Researcher: What surface does this 75-residue minibinder cover on the peptidase M48 domain-containing protein from Chryseobacterium aquaticum?

Target: MYKITPDNLTRIQLSIERIKNNTEDYDLDSVPIIIADVEHAQIISPENKVLERAYLTSFGAVKGNIIYDNSIFHLIVLNFEYIKMFDLNNEELDGVLSHELGHIFNKYKFEKVPTYLDLIGGKASIEDIEKIKKNNRNNNEFYADHFSKITRNSEGLIRCINKFIKSEIFDNEDLFTLRIAALNSDQIYRGEVHRAHL

Starting binder: MSEEEEAARLAIFIAKEIGSFLGLEGSSFVVDILIPLKTGRYVYLRVVVIRDDDDDDDDDKKRIYKVYPLDRRRR

Predicted starting complex, target first:
Amino acid sequence: MYKITPDNLTRIQLSIERIKNNTEDYDLDSVPIIIADVEHAQIISPENKVLERAYLTSFGAVKGNIIYDNSIFHLIVLNFEYIKMFDLNNEELDGVLSHELGHIFNKYKFEKVPTYLDLIGGKASIEDIEKIKKNNRNNNEFYADHFSKITRNSEGLIRCINKFIKSEIFDNEDLFTLRIAALNSDQIYRGEVHRAHL
Amino acid sequence: MSEEEEAARLAIFIAKEIGSFLGLEGSSFVVDILIPLKTGRYVYLRVVVIRDDDDDDDDDKKRIYKVYPLDRRRR
């Protein structure tokens, strides 16, 4: 439908450079960051006709510390169509990319999930395990969000999240609301804020 | 191996990672990748991943990876 251009990839690279320049009090690794865009996937019928295109169900995805041929890199995958669809300006782009980079740079120490032996021994229930897993997923998002405060991009991120809520494209409005509340808070997430034992 | 060949091999590896990571293994897809070179330059590559038209479970599972430059500055 639309075309990916080198200018889109360059815009993302420039955003990453702005973000990294705003982290003077935070020691980042020097691992190279590779940027990719997934334009579409095609589902092909038995008659070899294109039936539909599949897009990412989220704005982006990040995978850190990928090892290839004795080298290491970080990978950021975006759906560039969303940048146009949500009409993101540079502040909003810097906000959402700060969140994505936070998954790499602003690590959170997760609560230990009870083991199978704990379950059999009656020390934990399936409900306990699922609650801790859910809390760990949510805290991973909160910790990535906190990186946007470190980079001074939290206002842009909040505007992005509000655009995501308004669009109803992404299925997770309750978490988005909690993330906005946390971003507006004075609280600093350093792995000691949460209690999963209730 | 030339710098271009290294970049193309890396682009194919990244396309495989993306296919697995995003659950696109059953589909054809296109990935545009900005690869930094050691010289400080960048290579813009498009990887077209083509699923074989037969997705039976035999070992004929052929994924074809075609790599294209996106740079228009060849003139």

Modeller: It covers a hydrophobic patch, a strand edge and a neighbouring helix. The binder's helix lies across target I34, Y68, F73 and L75, its first strand pairs with target I35, D37 and E39, and its second meets target L9, T10 and Q13. All structures and outcomes here are computed, not measured. Each trial is compared with the template, the best design so far.

Researcher: Does F29L cost any binding?

Modeller: No, predicted binding holds, and the template stays. This first-strand residue trades a glancing contact with target H40 for packing against target A41.

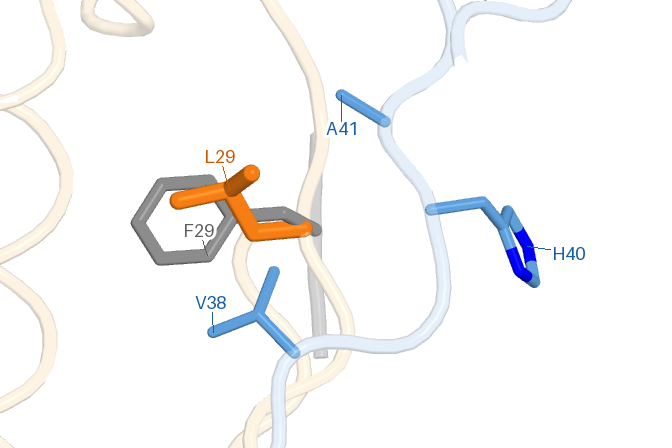
F29L beside target V38, H40 and A41, with the old side chain gray, the new orange and the target blue. The close-ups each come from a single predicted structure, whose polar contacts are dashed; the discussion ignores those that don't recur across predictions.

Researcher: Is E17V+L34K+R46A tighter, looser or the same?

Modeller: Looser, by prediction. Valine removes the binder helix's salt bridge to target K63. Binder K34 gains one to target D37, but loses leucine's packing on target L9 and backbone bond to target I35. Binder R46 had little contact to lose.

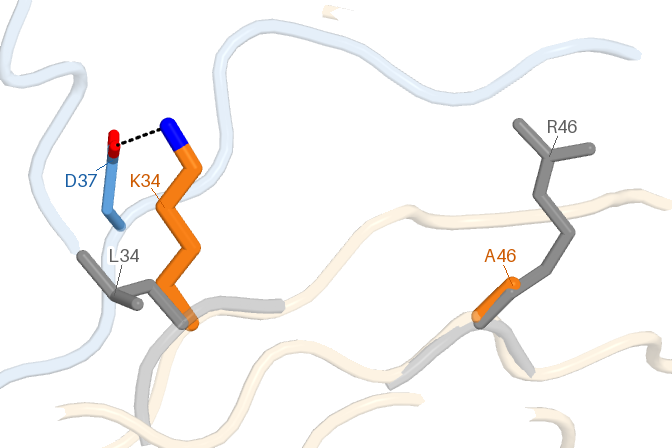
L34K and R46A near target D37, with the old binder overlaid on the new pose.

Researcher: Does L22V+I33V+D53I raise, lower or preserve binding?

Modeller: It preserves predicted binding, so nothing carries forward. Binder helix position 22 loses target L56, while V33 meets target A36 and loop residue I53 reaches target I44 and P46. Extra contacts need not mean improvement.

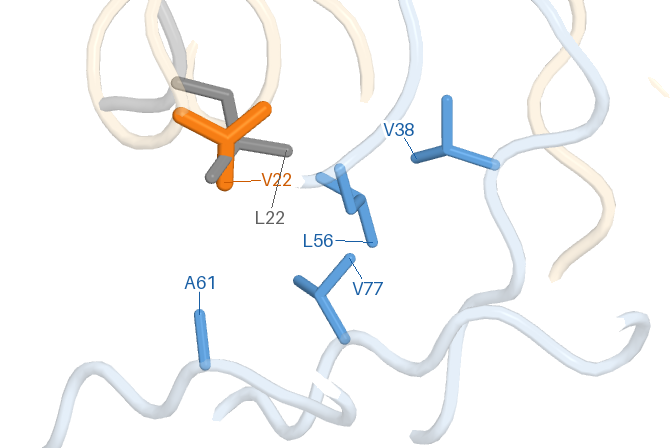
L22V with target V38, L56, A61 and V77.

Researcher: Where does I18L+S27R+Y44F land relative to the template?

Modeller: Below it in predicted binding. Binder L18 still covers target L75 and V77, and R27 rests on target I43. I suspect Y44F, which removes the hydroxyl bond to target T10 and exchanges target P6 and L9 for I4.

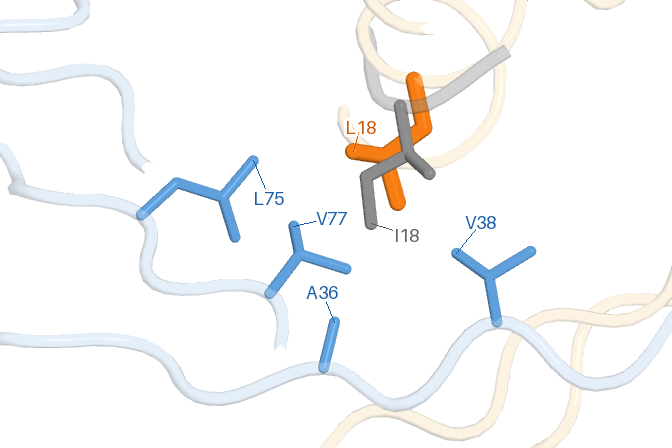
I18L with target A36, V38, L75 and V77.

Researcher: In which direction does L22I+S27T+Y42H push binding?

Modeller: Nowhere, as modelled, and the template stands. Binder I22 loses target L56, T27 stays peripheral, and H42 gives up tyrosine's hydrogen bond to target Q13, suggesting that bond is dispensable.

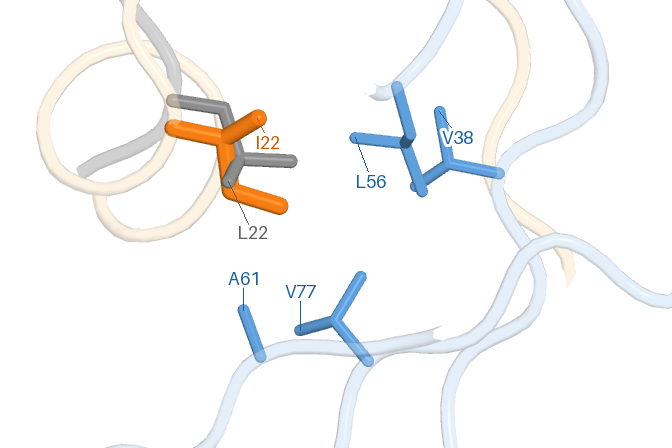
L22I with target V38, L56, A61 and V77.

Researcher: Does I33V alone hold the target more firmly?

Modeller: No, just as firmly in the prediction, so it is not kept. The smaller side chain settles against target A36, which isoleucine only brushes.

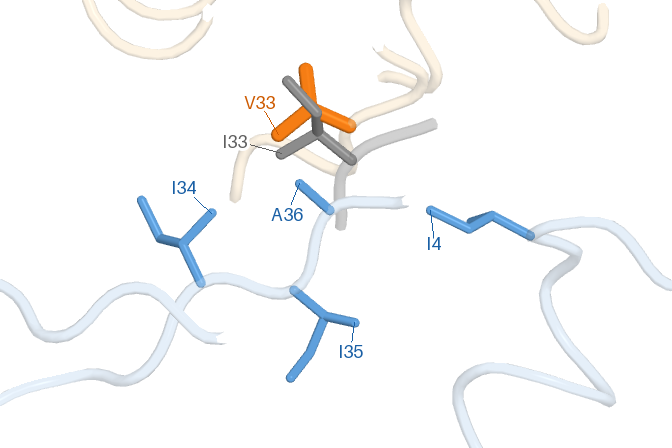
I33V with target I4, I34, I35 and A36.

Researcher: Is there a cost to D32N?

Modeller: No, it gains predicted binding and becomes the template. Asparagine keeps the backbone bond to target D37, adds hydrogen bonds to target D37 and E39, and contacts target I4. A neutral amide that donates hydrogen bonds probably suits these two acids better than another negative charge.

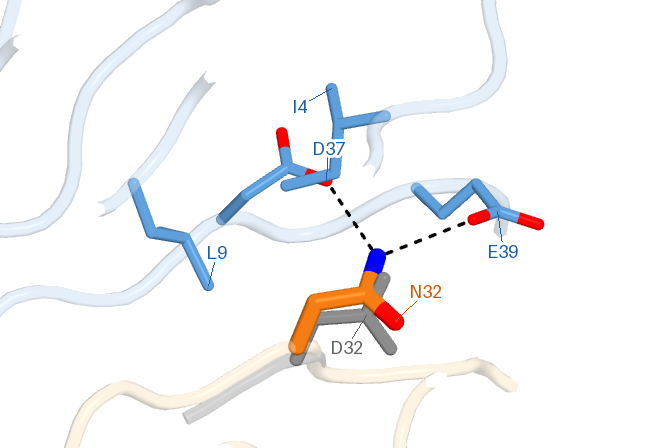
D32N with target I4, L9, D37 and E39.

Researcher: What is the verdict on F13I+L24I+R46L?

Modeller: Predicted looser. Without its ring, binder helix position 13 keeps target Y68 but loses I66 and F73. Binder R46's salt bridge to target E39, present in this template, also goes. Either loss could outweigh the contact loop residue I24 gains with target Y55.

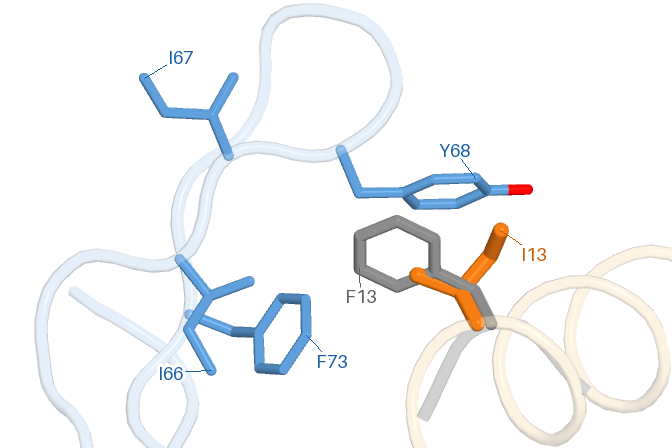
F13I with target I66, Y68 and F73.

Researcher: Consider I14A+F21Y+N32Y. What happens to binding?

Modeller: It drops sharply in the prediction. Alanine gives up the binder helix's packing on target I34, F73 and L75, probably leaving a hydrophobic gap. Binder Y32 keeps only the backbone bond to target D37, though it still bonds to target E39. Binder Y21 adds a hydrogen bond to target V62's backbone without rescuing the combination.

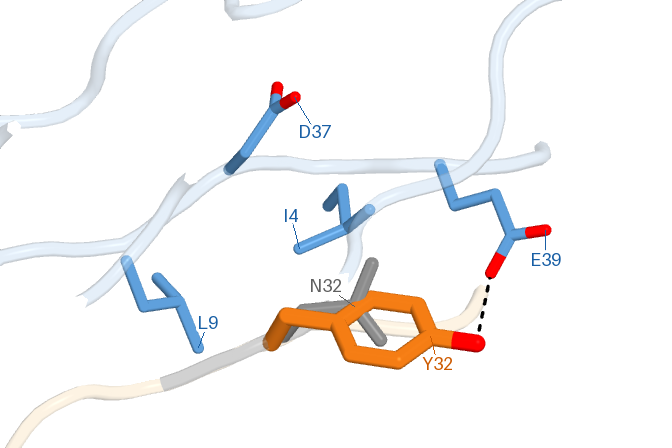
N32Y with target I4, L9, D37 and E39.

Researcher: Where does N32S+I33F+L34F place?

Modeller: Far below the template in modelled binding. Serine loses asparagine's extra bond to target D37, while binder F33 meets target A36. Binder F34 lies against target I4, T5, P6 and L9 and loses its backbone bond to target I35, so the added bulk may disturb strand pairing.

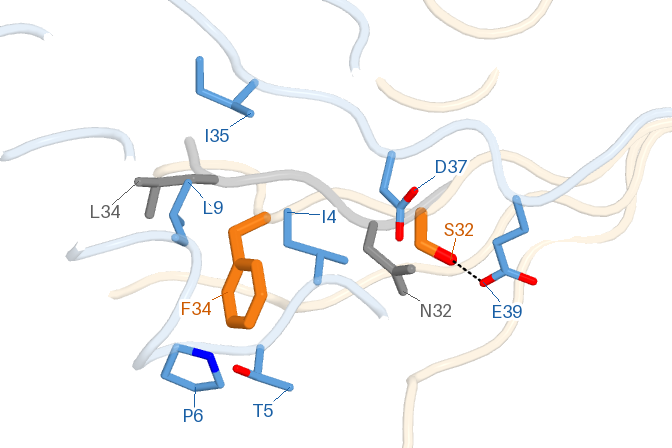
L34F and N32S with target I4, L9, I35, D37 and E39.

Researcher: Which way does V30I move binding?

Modeller: Predicted binding stays put, as does the template. Both side chains lie against target E39, and the backbone bond to it survives the extra carbon.

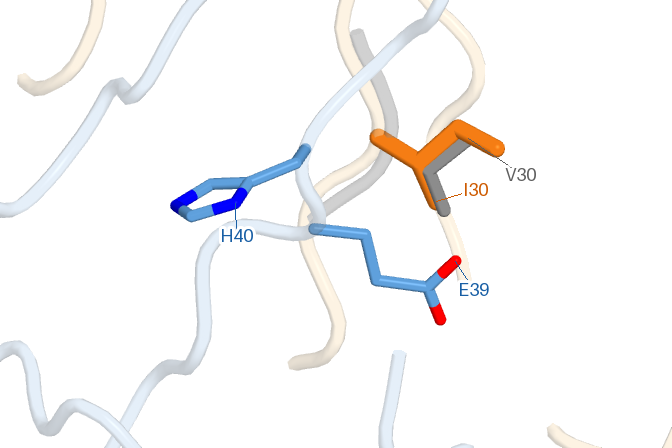
V30I with target E39 and H40.

Researcher: Does F21L leave the target more firmly bound?

Modeller: No, the expected grip is about equal, so phenylalanine stays. Leucine keeps the helix against target A61 and K63 but loses V62, suggesting an aromatic ring is optional here.

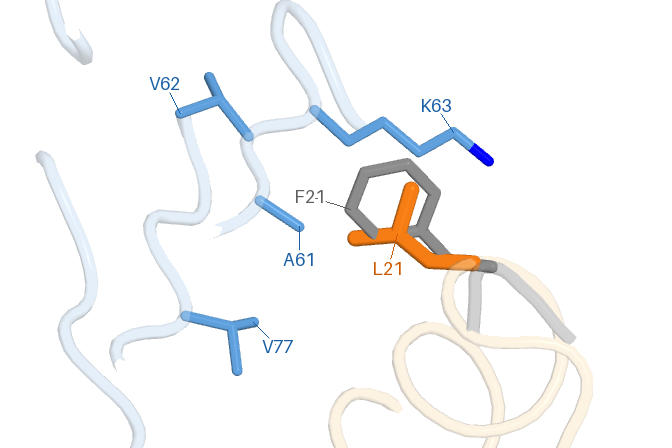
F21L with target A61, V62, K63 and V77.

Researcher: Does F13L+Y42P+L70A cost anything?

Modeller: Yes, a great deal of predicted binding. Binder L13 loses target I66, and loop residue A70 leaves target T5 and P6. Proline loses target Q13 and, lacking a backbone NH, may distort the second strand, where binder Y44 also loses its bond to target T10.

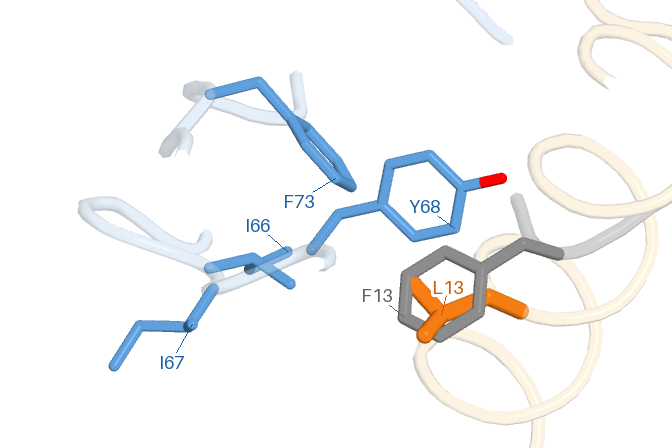
F13L with target I66, Y68 and F73.

Researcher: Tighter, looser or the same for L10Q+E17A+R72K?

Modeller: Looser, as computed. Binder Q10 keeps target Y68 and adds a backbone hydrogen bond, but loses target F73. Two salt bridges also disappear, binder E17 to target K63 and binder R72 to target D7. Their separate costs are unknown.

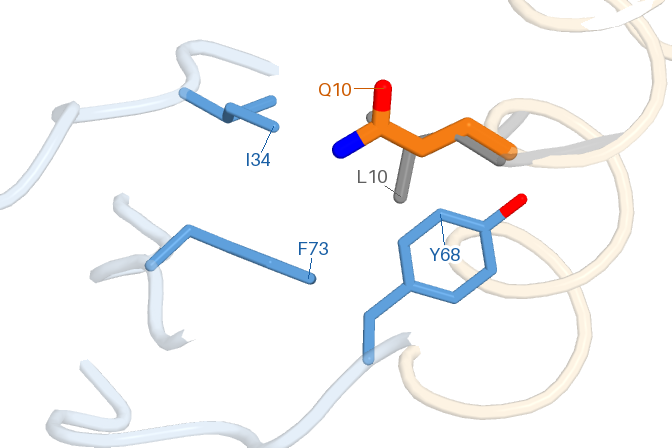
L10Q with target I34, Y68 and F73.

Researcher: Does V30I+I33L+Y42E raise, lower or preserve binding?

Modeller: It raises predicted binding, and all three enter the template. Binder I30 now reaches target H40, L33 sits against target A36, and P36 adds target P32 and I33. Binder E42 loses target Q13 and sits near the like-charged target E17, so its contacts explain no gain. Better first-strand packing may be responsible, but V30I alone makes no clear difference, and no single substitution can take the credit.

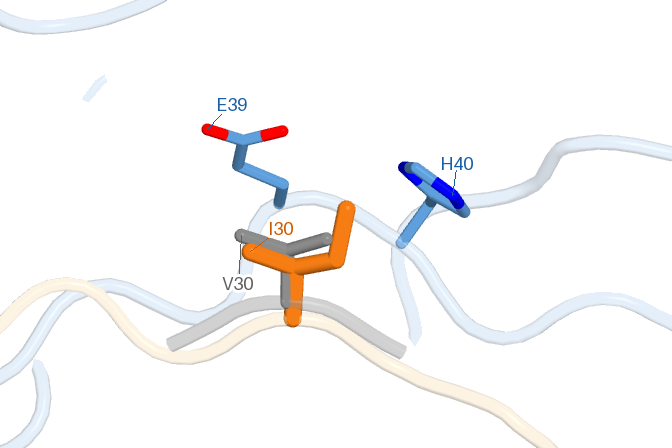
V30I with target E39 and H40.

Researcher: Where does I18L+L24I+E42D land?

Modeller: On par in the prediction, so the template remains. Binder L18 retains target L75 and V77, and I24 meets target H40 and Y55. Binder D42 swaps proximity to target E17 for a hydrogen bond to target Q13. Lost packing at binder L10 and P36 may offset these gains.

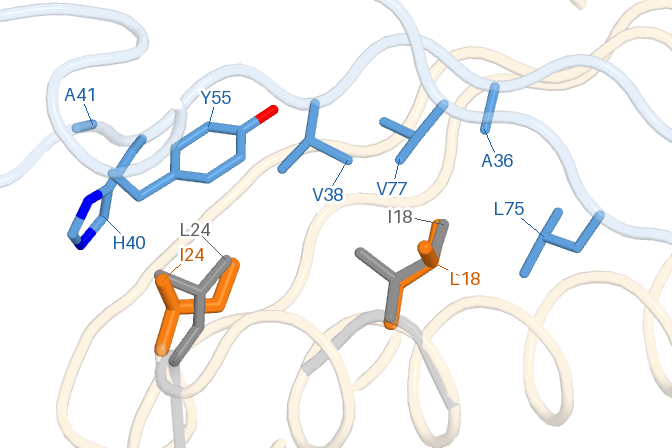
I18L and L24I with target H40, Y55, L75 and V77.

Researcher: In which direction does I30V+P36M+R74H push binding?

Modeller: Downward, by prediction. Valine loses target H40, and methionine keeps none of proline's packing on target P32, I33 and I34. In the binder's tail, histidine loses target I4 and the bond to target K3's backbone. Any of these could contribute.

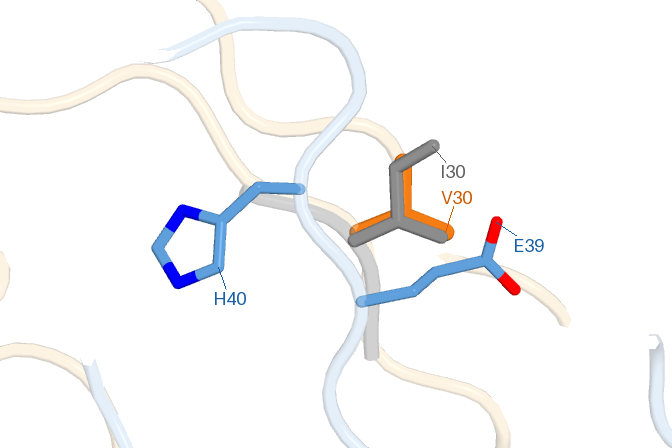
I30V with target E39 and H40.

Researcher: Which design is best overall?

Modeller: The one carrying V30I+D32N+I33L+Y42E. It is predicted to bind far better than the start, with a confidently modelled interface.

Final binder: MSEEEEAARLAIFIAKEIGSFLGLEGSSFIVNLLIPLKTGREVYLRVVVIRDDDDDDDDDKKRIYKVYPLDRRRR

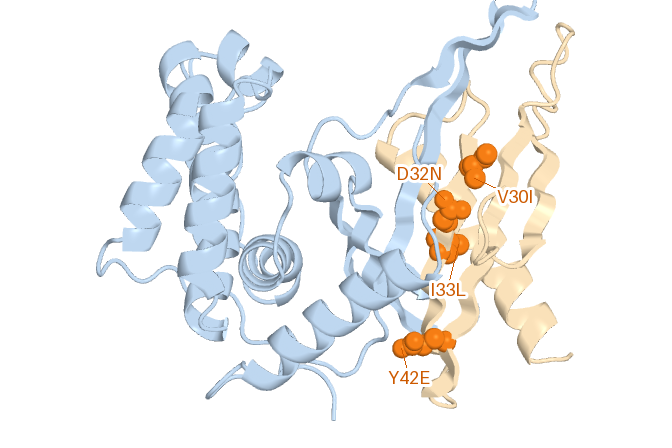
The final complex, with the target pale blue, the binder pale orange and side chains that differ from the start as orange spheres.

Researcher: What does this target want from a binder?

Modeller: The predictions favor a strand whose positions 30, 32 and 34 pair with target E39, D37 and I35. Asparagine at binder 32, facing the two acids, is the only substitution that helps in isolation. Around it, the best design has aliphatic side chains at 30, 33 and 34 and proline at 36.

On the binder helix, they favor substantial hydrophobic side chains at 10, 13, 14, 18 and 21, with E17 opposite target K63. On the second strand, they favor Y44 bonded to target T10 and R46 paired with target E39. Binder positions 21, 22 and 29 tolerate other hydrophobic residues, and 42 accepts several polar ones.

Designs fare worse when they shrink binder 13 or 14, remove those salt bridges, replace N32, L34, P36 or Y44, or put proline at 42. These warnings come from combined substitutions, so each is an inference.